# Substitutions in a minibinder against a Devosia acetyltransferase

The target is a GNAT family N-acetyltransferase from Devosia.

Target sequence: MAQARVAPQGVTFRAANAEDVDAIVDIFGRSRAVAMPFLPKLHTAEEDRGFIAGVISEARVTLVSLDKPIGFMAETEGWIDHLYLHPDFRGRGIGEALVRQAMARQGRLQLWCFAENYPARRFYERLSFAIERQTSGDNEEGLPDILYVWQREPA

Starting binder sequence: MSRLEELREEILRLFFELKEVKGKDVDRHIELRRRIRELKIEYRALAKKEGVNVVELYAATYMNFHAAV

Predicted structure:
Amino acid sequence: MAQARVAPQGVTFRAANAEDVDAIVDIFGRSRAVAMPFLPKLHTAEEDRGFIAGVISEARVTLVSLDKPIGFMAETEGWIDHLYLHPDFRGRGIGEALVRQAMARQGRLQLWCFAENYPARRFYERLSFAIERQTSGDNEEGLPDILYVWQREPA
Amino acid sequence: MSRLEELREEILRLFFELKEVKGKDVDRHIELRRRIRELKIEYRALAKKEGVNVVELYAATYMNFHAAV
């Protein structure tokens, strides 16, 4: 079992609400542009905002902050639907802390990850997620993706 | 019913099913993603031709499922 990372001092976690939409949209856009430059540009800022507002209303969204919002995770029953960190705050145990919070709440988790996002793939595999399916790009982006699954081991 | 209205209704119906099958039928989920993408390509082309704004539909049926870190 991989050793848990301690979140950086000063990092806080809270539930997001509708007033957080613009902050989360900024994190979503900035993280994707830096971490996944291979993504096509498919949506307008207006579409992104509408999407994020829907995510906040329909999912458990955990907002991560220091002096300002720097990341978020959206989860639904059995899923990590989204996990994005500001690029400058990766590699500090924040992502692991978020995923372990989801693992504490749920006995089984699934997520989709782009096959070309090698850092994210290494991250999830280190946290004991395993490949369940691979696709050739049956998604809006037209890019191969991977269904990852984690399940809590029986005590 | 116009072709745009037919496409809009079909896209919304399939997107509802997509959410229903999530985590239950991965093969159907993948097929629905493909079908919705095809219909949205047709919808956008026709909407452009007819001067119809796509933002409301595309925000409501935004297909982003991916976690990153």

All structures and binding outcomes here are computational predictions, and none has been measured.

## D27S + M63L

What does D27S + M63L do to the starting binder?

Result: Computed binding is essentially unchanged, so the starting binder remains the parent sequence, the best design so far. Binder position 27 only grazes target R133 with either side chain. L63 rests against target E140 as methionine does, and its backbone adds a hydrogen bond to that residue without evident benefit.

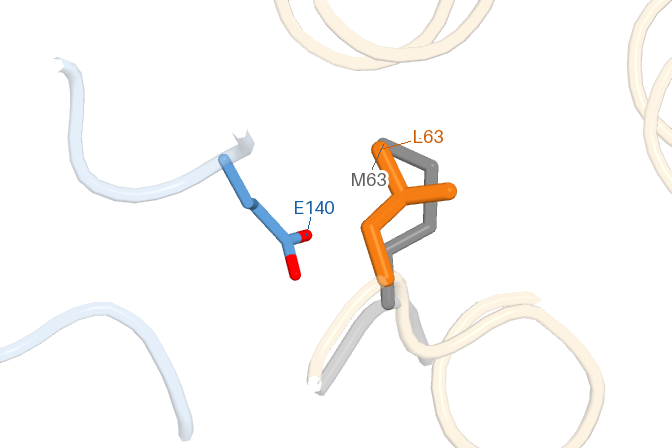
M63L beside target E140, with the old side chain in gray, the new one in orange and the target in blue. Only one of the repeated predictions is pictured each time, with dashes for its possible hydrogen bonds; a bond that most other predictions lack is treated as absent in the text.

## D27H + R37S + R44H

How does D27H + R37S + R44H, all in helix 2, compare with the parent sequence?

Result: The variant is inferior by the score. H27 gains a hydrogen bond to target R133, but S37 loses arginine's hydrogen bonds to the target backbone at N139 and E140, and H44 loses the salt bridge to target E47. The shorter side chains probably cannot span the gaps that the arginines cross.

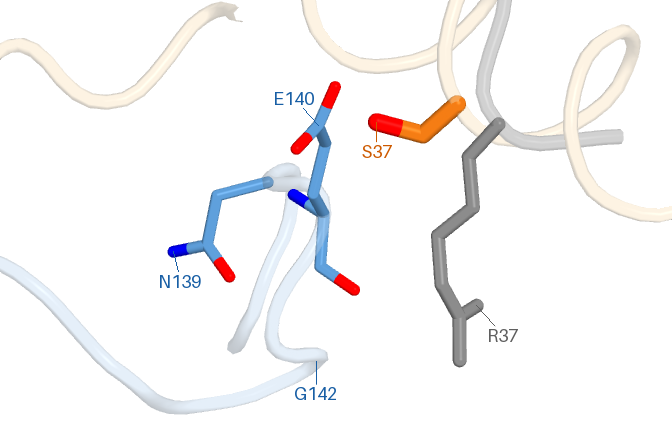
R37S with target N139, E140 and G142.

## K22N + V54M + M63Q

What is the predicted effect of K22N + V54M + M63Q?

Result: The predicted effect is negative. Loop residue N22 still lies against target W79 but, being neutral, forms no salt bridge with target D81. Binder positions 54 and 63 keep their contacts, which makes the missing charge a likely cause, although the bridge from binder R44 to target E47 also disappears.

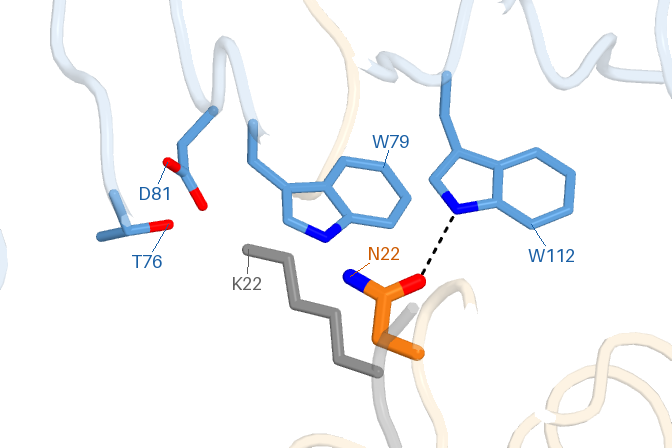
K22N with target T76, W79, D81 and W112.

## K19R + F65L

Does K19R + F65L change computed binding?

Result: The pair is predicted to be tolerated, with no gain, and the parent sequence stays. In helix 1, R19 turns a marginal contact with target E58 into a salt bridge. In the binder's C-terminal loop, L65 meets target W112 as phenylalanine does, suggesting that this contact needs no aromatic ring.

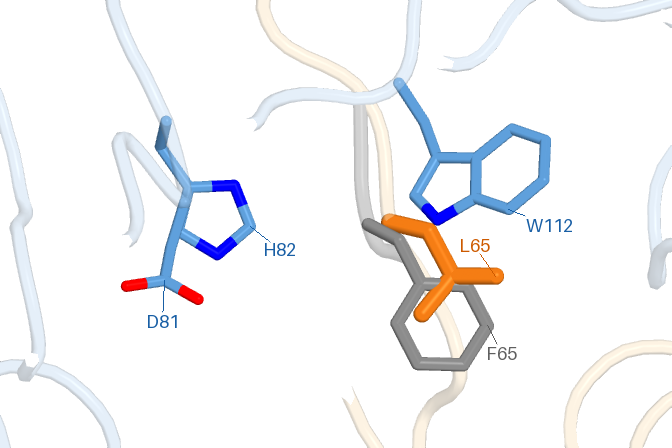
F65L with target D81, H82 and W112.

## A59K + Y62W

How does the binder fare with the larger side chains of A59K + Y62W?

Result: Computed binding goes down. K59 keeps contact with target G50 and also reaches G54. W62 still touches target H43 and F51, but gives up tyrosine's contacts with target E47 and D48, including the hydrogen bond to D48. Binder N64 also loses packing, so the bulkier ring may fit this site poorly.

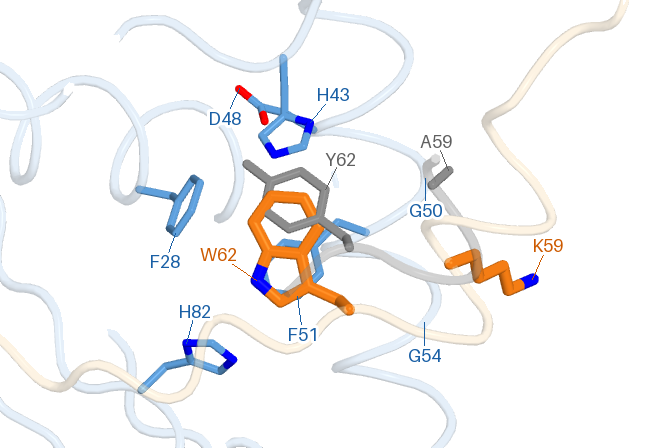
Y62W and A59K with target F28, H43, D48, G50, F51, G54 and H82.

## I30T + R33G + N64A

What follows from the smaller side chains of I30T + R33G + N64A?

Result: The variant is predicted to be severely damaging. In the parent sequence, I30 sits against target W112, T135 and D138, R33 forms a salt bridge with target D145, and N64 hydrogen-bonds to target H82. The variant cannot be placed reliably on the target, so its contacts are unknown. Glycine may also destabilize helix 2, but no substitution can be singled out.

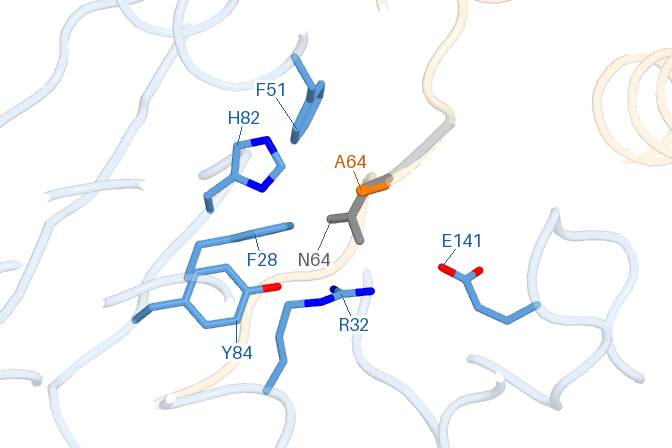
N64A with target F28, R32, F51, H82, Y84 and E141.

## K22E + A67R

Which way does K22E + A67R move the prediction?

Result: Computed binding goes down sharply. E22 reverses the charge and loses the salt bridge to target D81. R67 makes its own bridge to D81, but abandons alanine's packing against target L111 and Y124, while the backbone of binder A68 loses its hydrogen bond to Y124. The new polar contacts apparently cannot make up for these losses.

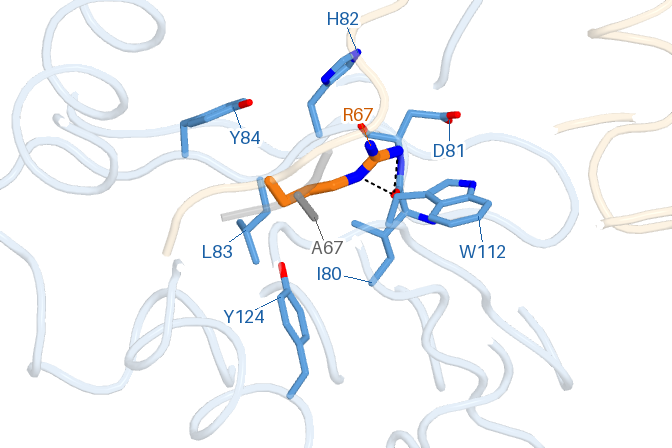
A67R with target I80, D81, H82, L83, Y84, W112 and Y124.

## R33W + Y62Q

Where does R33W + Y62Q stand against the parent sequence?

Result: It is inferior by the score. W33 leans on target W112 and N139, but lacks arginine's salt bridge to D145 and hydrogen bond to the D138 backbone. Of tyrosine's target partners, Q62 retains only F51. Either change could be responsible, as both remove polar links to acidic parts of the target.

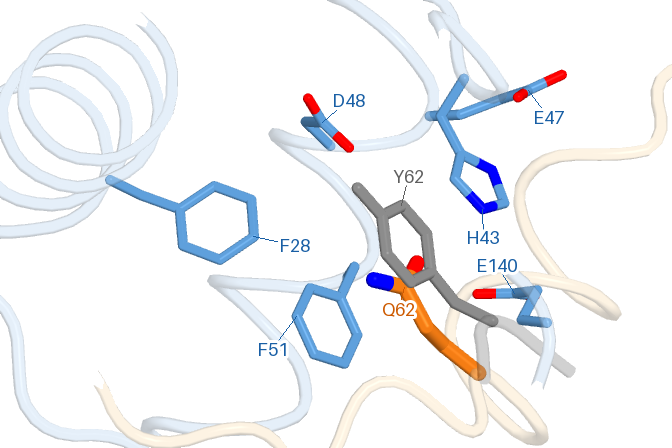
Y62Q with target F28, H43, E47, D48, F51 and E140.

## H29D + A68V

What is expected of H29D + A68V?

Result: The pair is predicted to impair binding. D29 largely loses the contact that histidine makes with target W112, plausibly because a short carboxylate is a poor partner for an aromatic ring. V68 adds contact with target M36, but its backbone no longer hydrogen-bonds to target Y124.

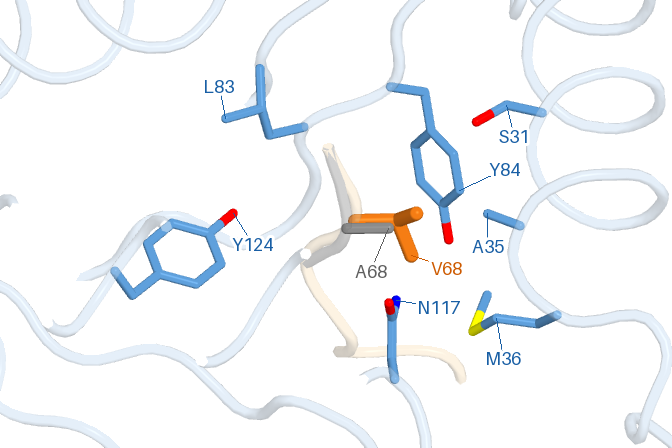
A68V with target S31, A35, M36, L83, Y84, N117 and Y124.

## K22R + H29F + V55T

How does K22R + H29F + V55T affect computed binding?

Result: Computed binding goes up, and this variant becomes the parent sequence. The partners stay the same: target W79 and D81 for R22, target W112 for F29, and target E46 and E47 for T55. Elsewhere, binder R34 gains contact with target D138. Phenylalanine may suit the tryptophan better, and threonine the acidic surface, but the contacts do not reveal which substitution matters.

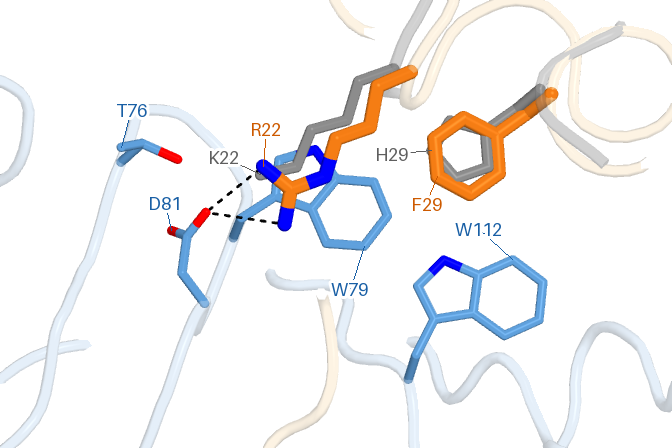
K22R and H29F with target T76, W79, D81 and W112.

## R34N + V69Y

What happens when R34N + V69Y is added to this parent sequence?

Result: The predicted effect is neutral, and neither substitution is kept. N34 touches target D138 as arginine does. At the binder's C-terminus, Y69 stays against target F123 and exchanges target L83 for A120, suggesting room for a larger side chain.

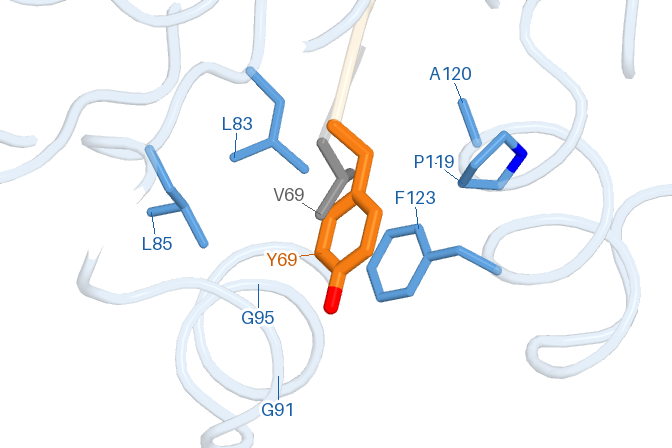
V69Y with target L83, L85, G91, G95, P119, A120 and F123.

## Y58M + F65E

What comes of replacing two aromatic residues through Y58M + F65E?

Result: The pair is predicted to improve binding and is carried forward. M58 preserves the contact with target E47. Whereas F65 only brushes target W112 in the parent sequence, E65 packs against it and forms a hydrogen bond, despite lying near the like charge of target D81. Binder R22 and R44 also gain hydrogen bonds, to target T76 and the L42 backbone respectively, so the benefit may be shared.

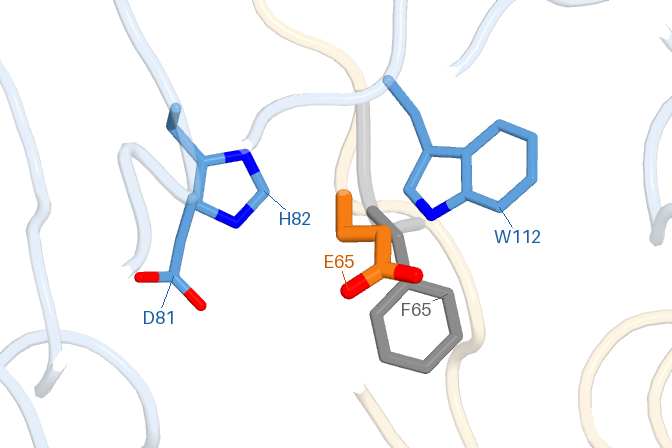
F65E with target D81, H82 and W112.

## F29H + R44Y

How does the prediction respond to F29H + R44Y?

Result: The variant is predicted to be damaging. H29 still contacts target W112, although binder R33 and E65 stop packing against that ring. Y44 loses both the salt bridge to target E47 and the hydrogen bond to the target's L42 backbone. Either site could account for the decline.

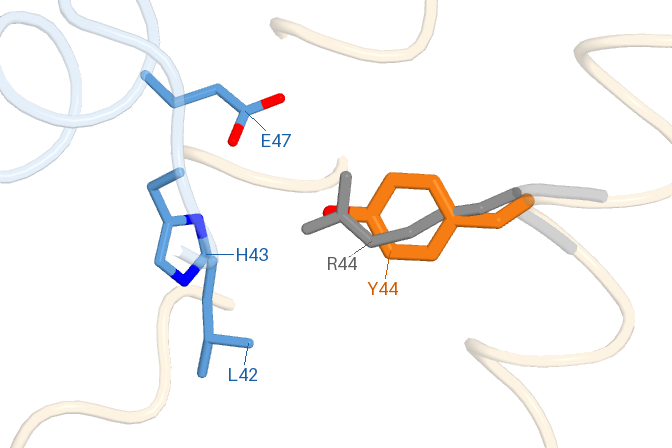
R44Y with target L42, H43 and E47.

## F29R + R34V + M63L

Is F29R + R34V + M63L superior, inferior or equivalent to the parent sequence?

Result: It is inferior by the score. R29 scarcely reaches target W112, and binder V26 loses its contact there too. V34 still touches target D138, while L63 stays against target E140 but loses a backbone hydrogen bond. Since M63L and another change at position 34 are tolerated in earlier variants, reduced packing around W112 is the likeliest explanation.

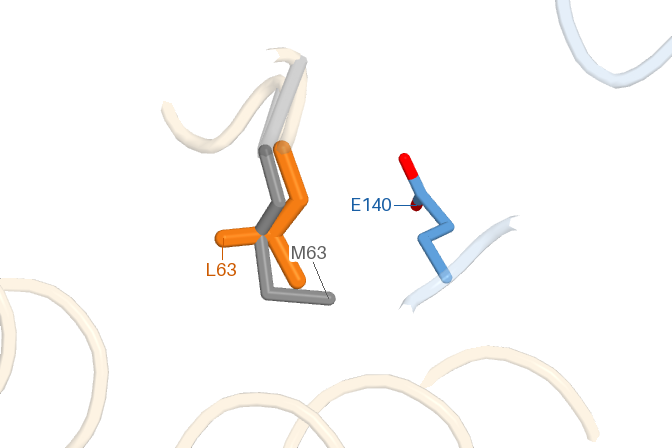
M63L with target E140.

## Y62H + E65M

What does Y62H + E65M do in the C-terminal loop?

Result: Computed binding holds level, and the parent sequence is retained. H62 keeps contact with target H43 and F51 and, unlike tryptophan or glutamine, preserves the hydrogen bond to target D48, which may explain the tolerance. M65 loses glutamate's hydrogen bond to target W112, so that bond appears dispensable here.

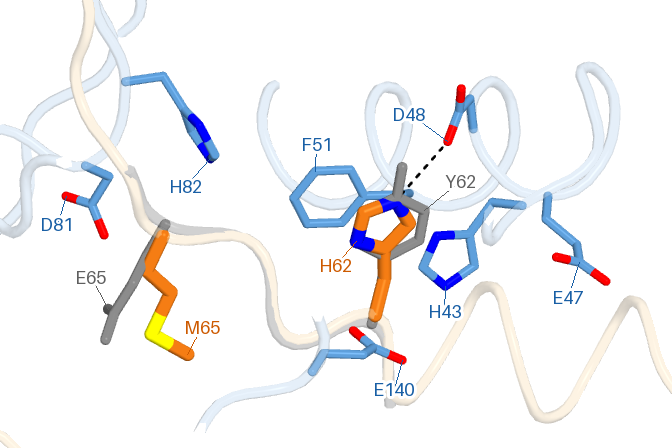
Y62H and E65M with target H43, E47, D48, F51, D81, H82 and E140.

## V54I + H66Y + V69S

How does the variant V54I + H66Y + V69S fare?

Result: It is about equal by the score and is not adopted. I54, like valine, hardly meets the target. Y66 reproduces histidine's contacts with target W112, C113 and F114 and its hydrogen bond to D145, so either polar ring seems to fit. S69 keeps valine's partners, target L83 and F123. New backbone hydrogen bonds appear, while binder R44 loses its salt bridge.

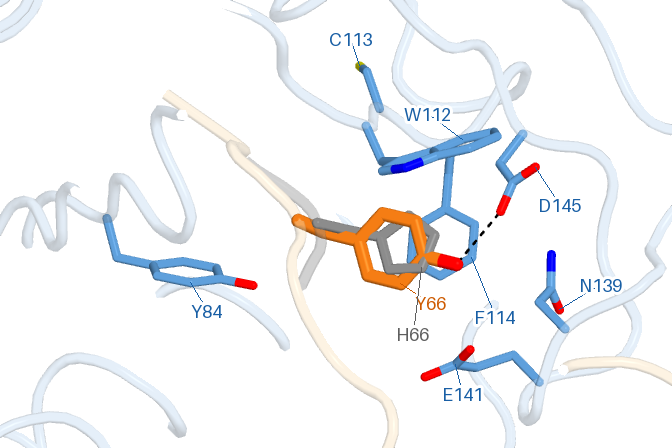
H66Y with target Y84, W112, C113, F114, N139, E141 and D145.

## A59R + M63L + E65D

What is predicted for A59R + M63L + E65D?

Result: The substitutions are predicted to be tolerated, without displacing the parent sequence. R59 adds a salt bridge to target E46, while binder R44 loses its bridge to target E47. L63 and D65 remain against target E140 and W112 respectively, but each drops a hydrogen bond. Gains and losses may roughly cancel.

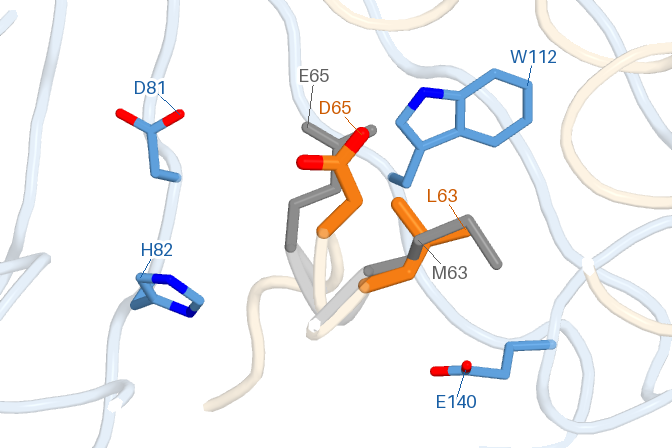
E65D and M63L with target D81, H82, W112 and E140.

## D27R + K40M + A68D

What effect do the charge changes in D27R + K40M + A68D have?

Result: The predicted effect is strongly negative. R27 replaces a salt bridge to target R133 with a close pairing of positive charges, and M40 loses the bridge to target E140. D68 gains contacts with target C113, F114 and N117, but loses alanine's backbone pairing with target L83. All three changes plausibly contribute.

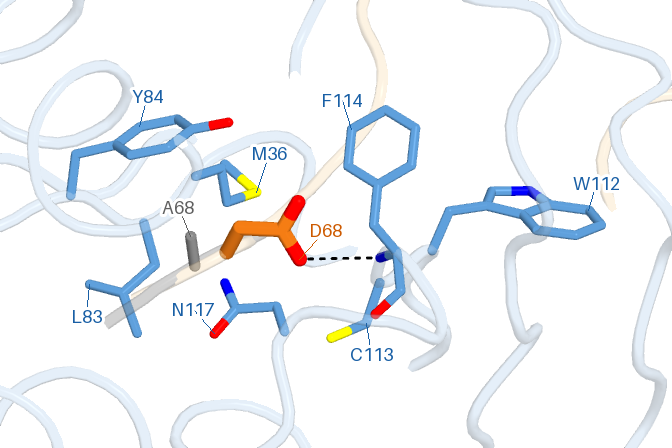
A68D with target M36, L83, Y84, W112, C113, F114 and N117.

## T61V + N64S

How does T61V + N64S compare with the parent sequence?

Result: The variant is superior by the score and becomes the parent sequence. S64 hydrogen-bonds to target R32, replacing asparagine's contact with target F51 and hydrogen bond to E141. Position 61, in binder helix 3, has no consistent target contact before or after. The new hydrogen bond may help, but an indirect effect of valine cannot be excluded.

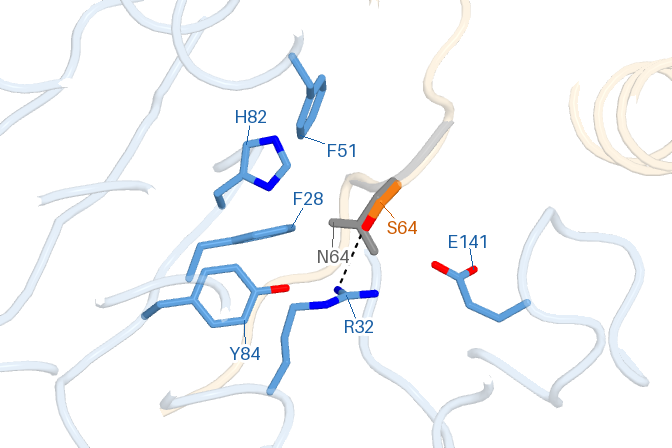
N64S with target F28, R32, F51, H82, Y84 and E141.

## The resulting design and the target's preferences

The best design carries K22R + H29F + V55T + Y58M + T61V + N64S + F65E. It is far superior to the starting binder by the score, and its interface is predicted with confidence.

Final binder sequence: MSRLEELREEILRLFFELKEVRGKDVDRFIELRRRIRELKIEYRALAKKEGVNVTELMAAVYMSEHAAV

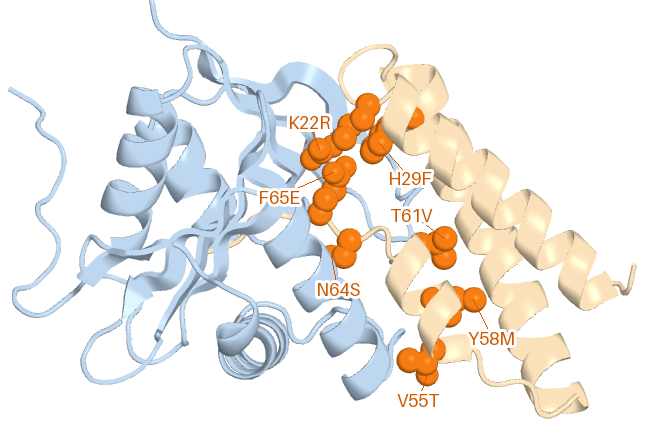
The whole final complex, with the target in pale blue, the binder in pale orange and side chains that differ from the start as orange spheres.

Because every variant combines substitutions, preferences at single positions are inferences. The predictions favor hydrophobic packing around target W112, supplied by binder V26, F29 and I30. They also favor long, positive side chains facing the target's acidic regions: binder R22 at target D81, R33 at D145, R37 and K40 around E140, and R44 at E47, although that last bridge can lapse without a net cost. Binder D27 complements target R133, and serine is tolerated there.

In the binder's C-terminal loop, the predictions favor tyrosine or histidine at positions 62 and 66, hydrogen-bonding to target D48 and D145 respectively. Serine at 64, alongside valine at 61, is preferred, as are alanines at 67 and 68, whose backbones pair with target W112 and L83. Binder positions 34, 65 and 69 accept varied side chains.

The changes to avoid, according to the predictions, are removing the positive charge at binder positions 22, 33, 37, 40 or 44, putting a charge at 29, losing the hydrogen bond from 62 to target D48, and placing bulky or charged residues at 67 or 68.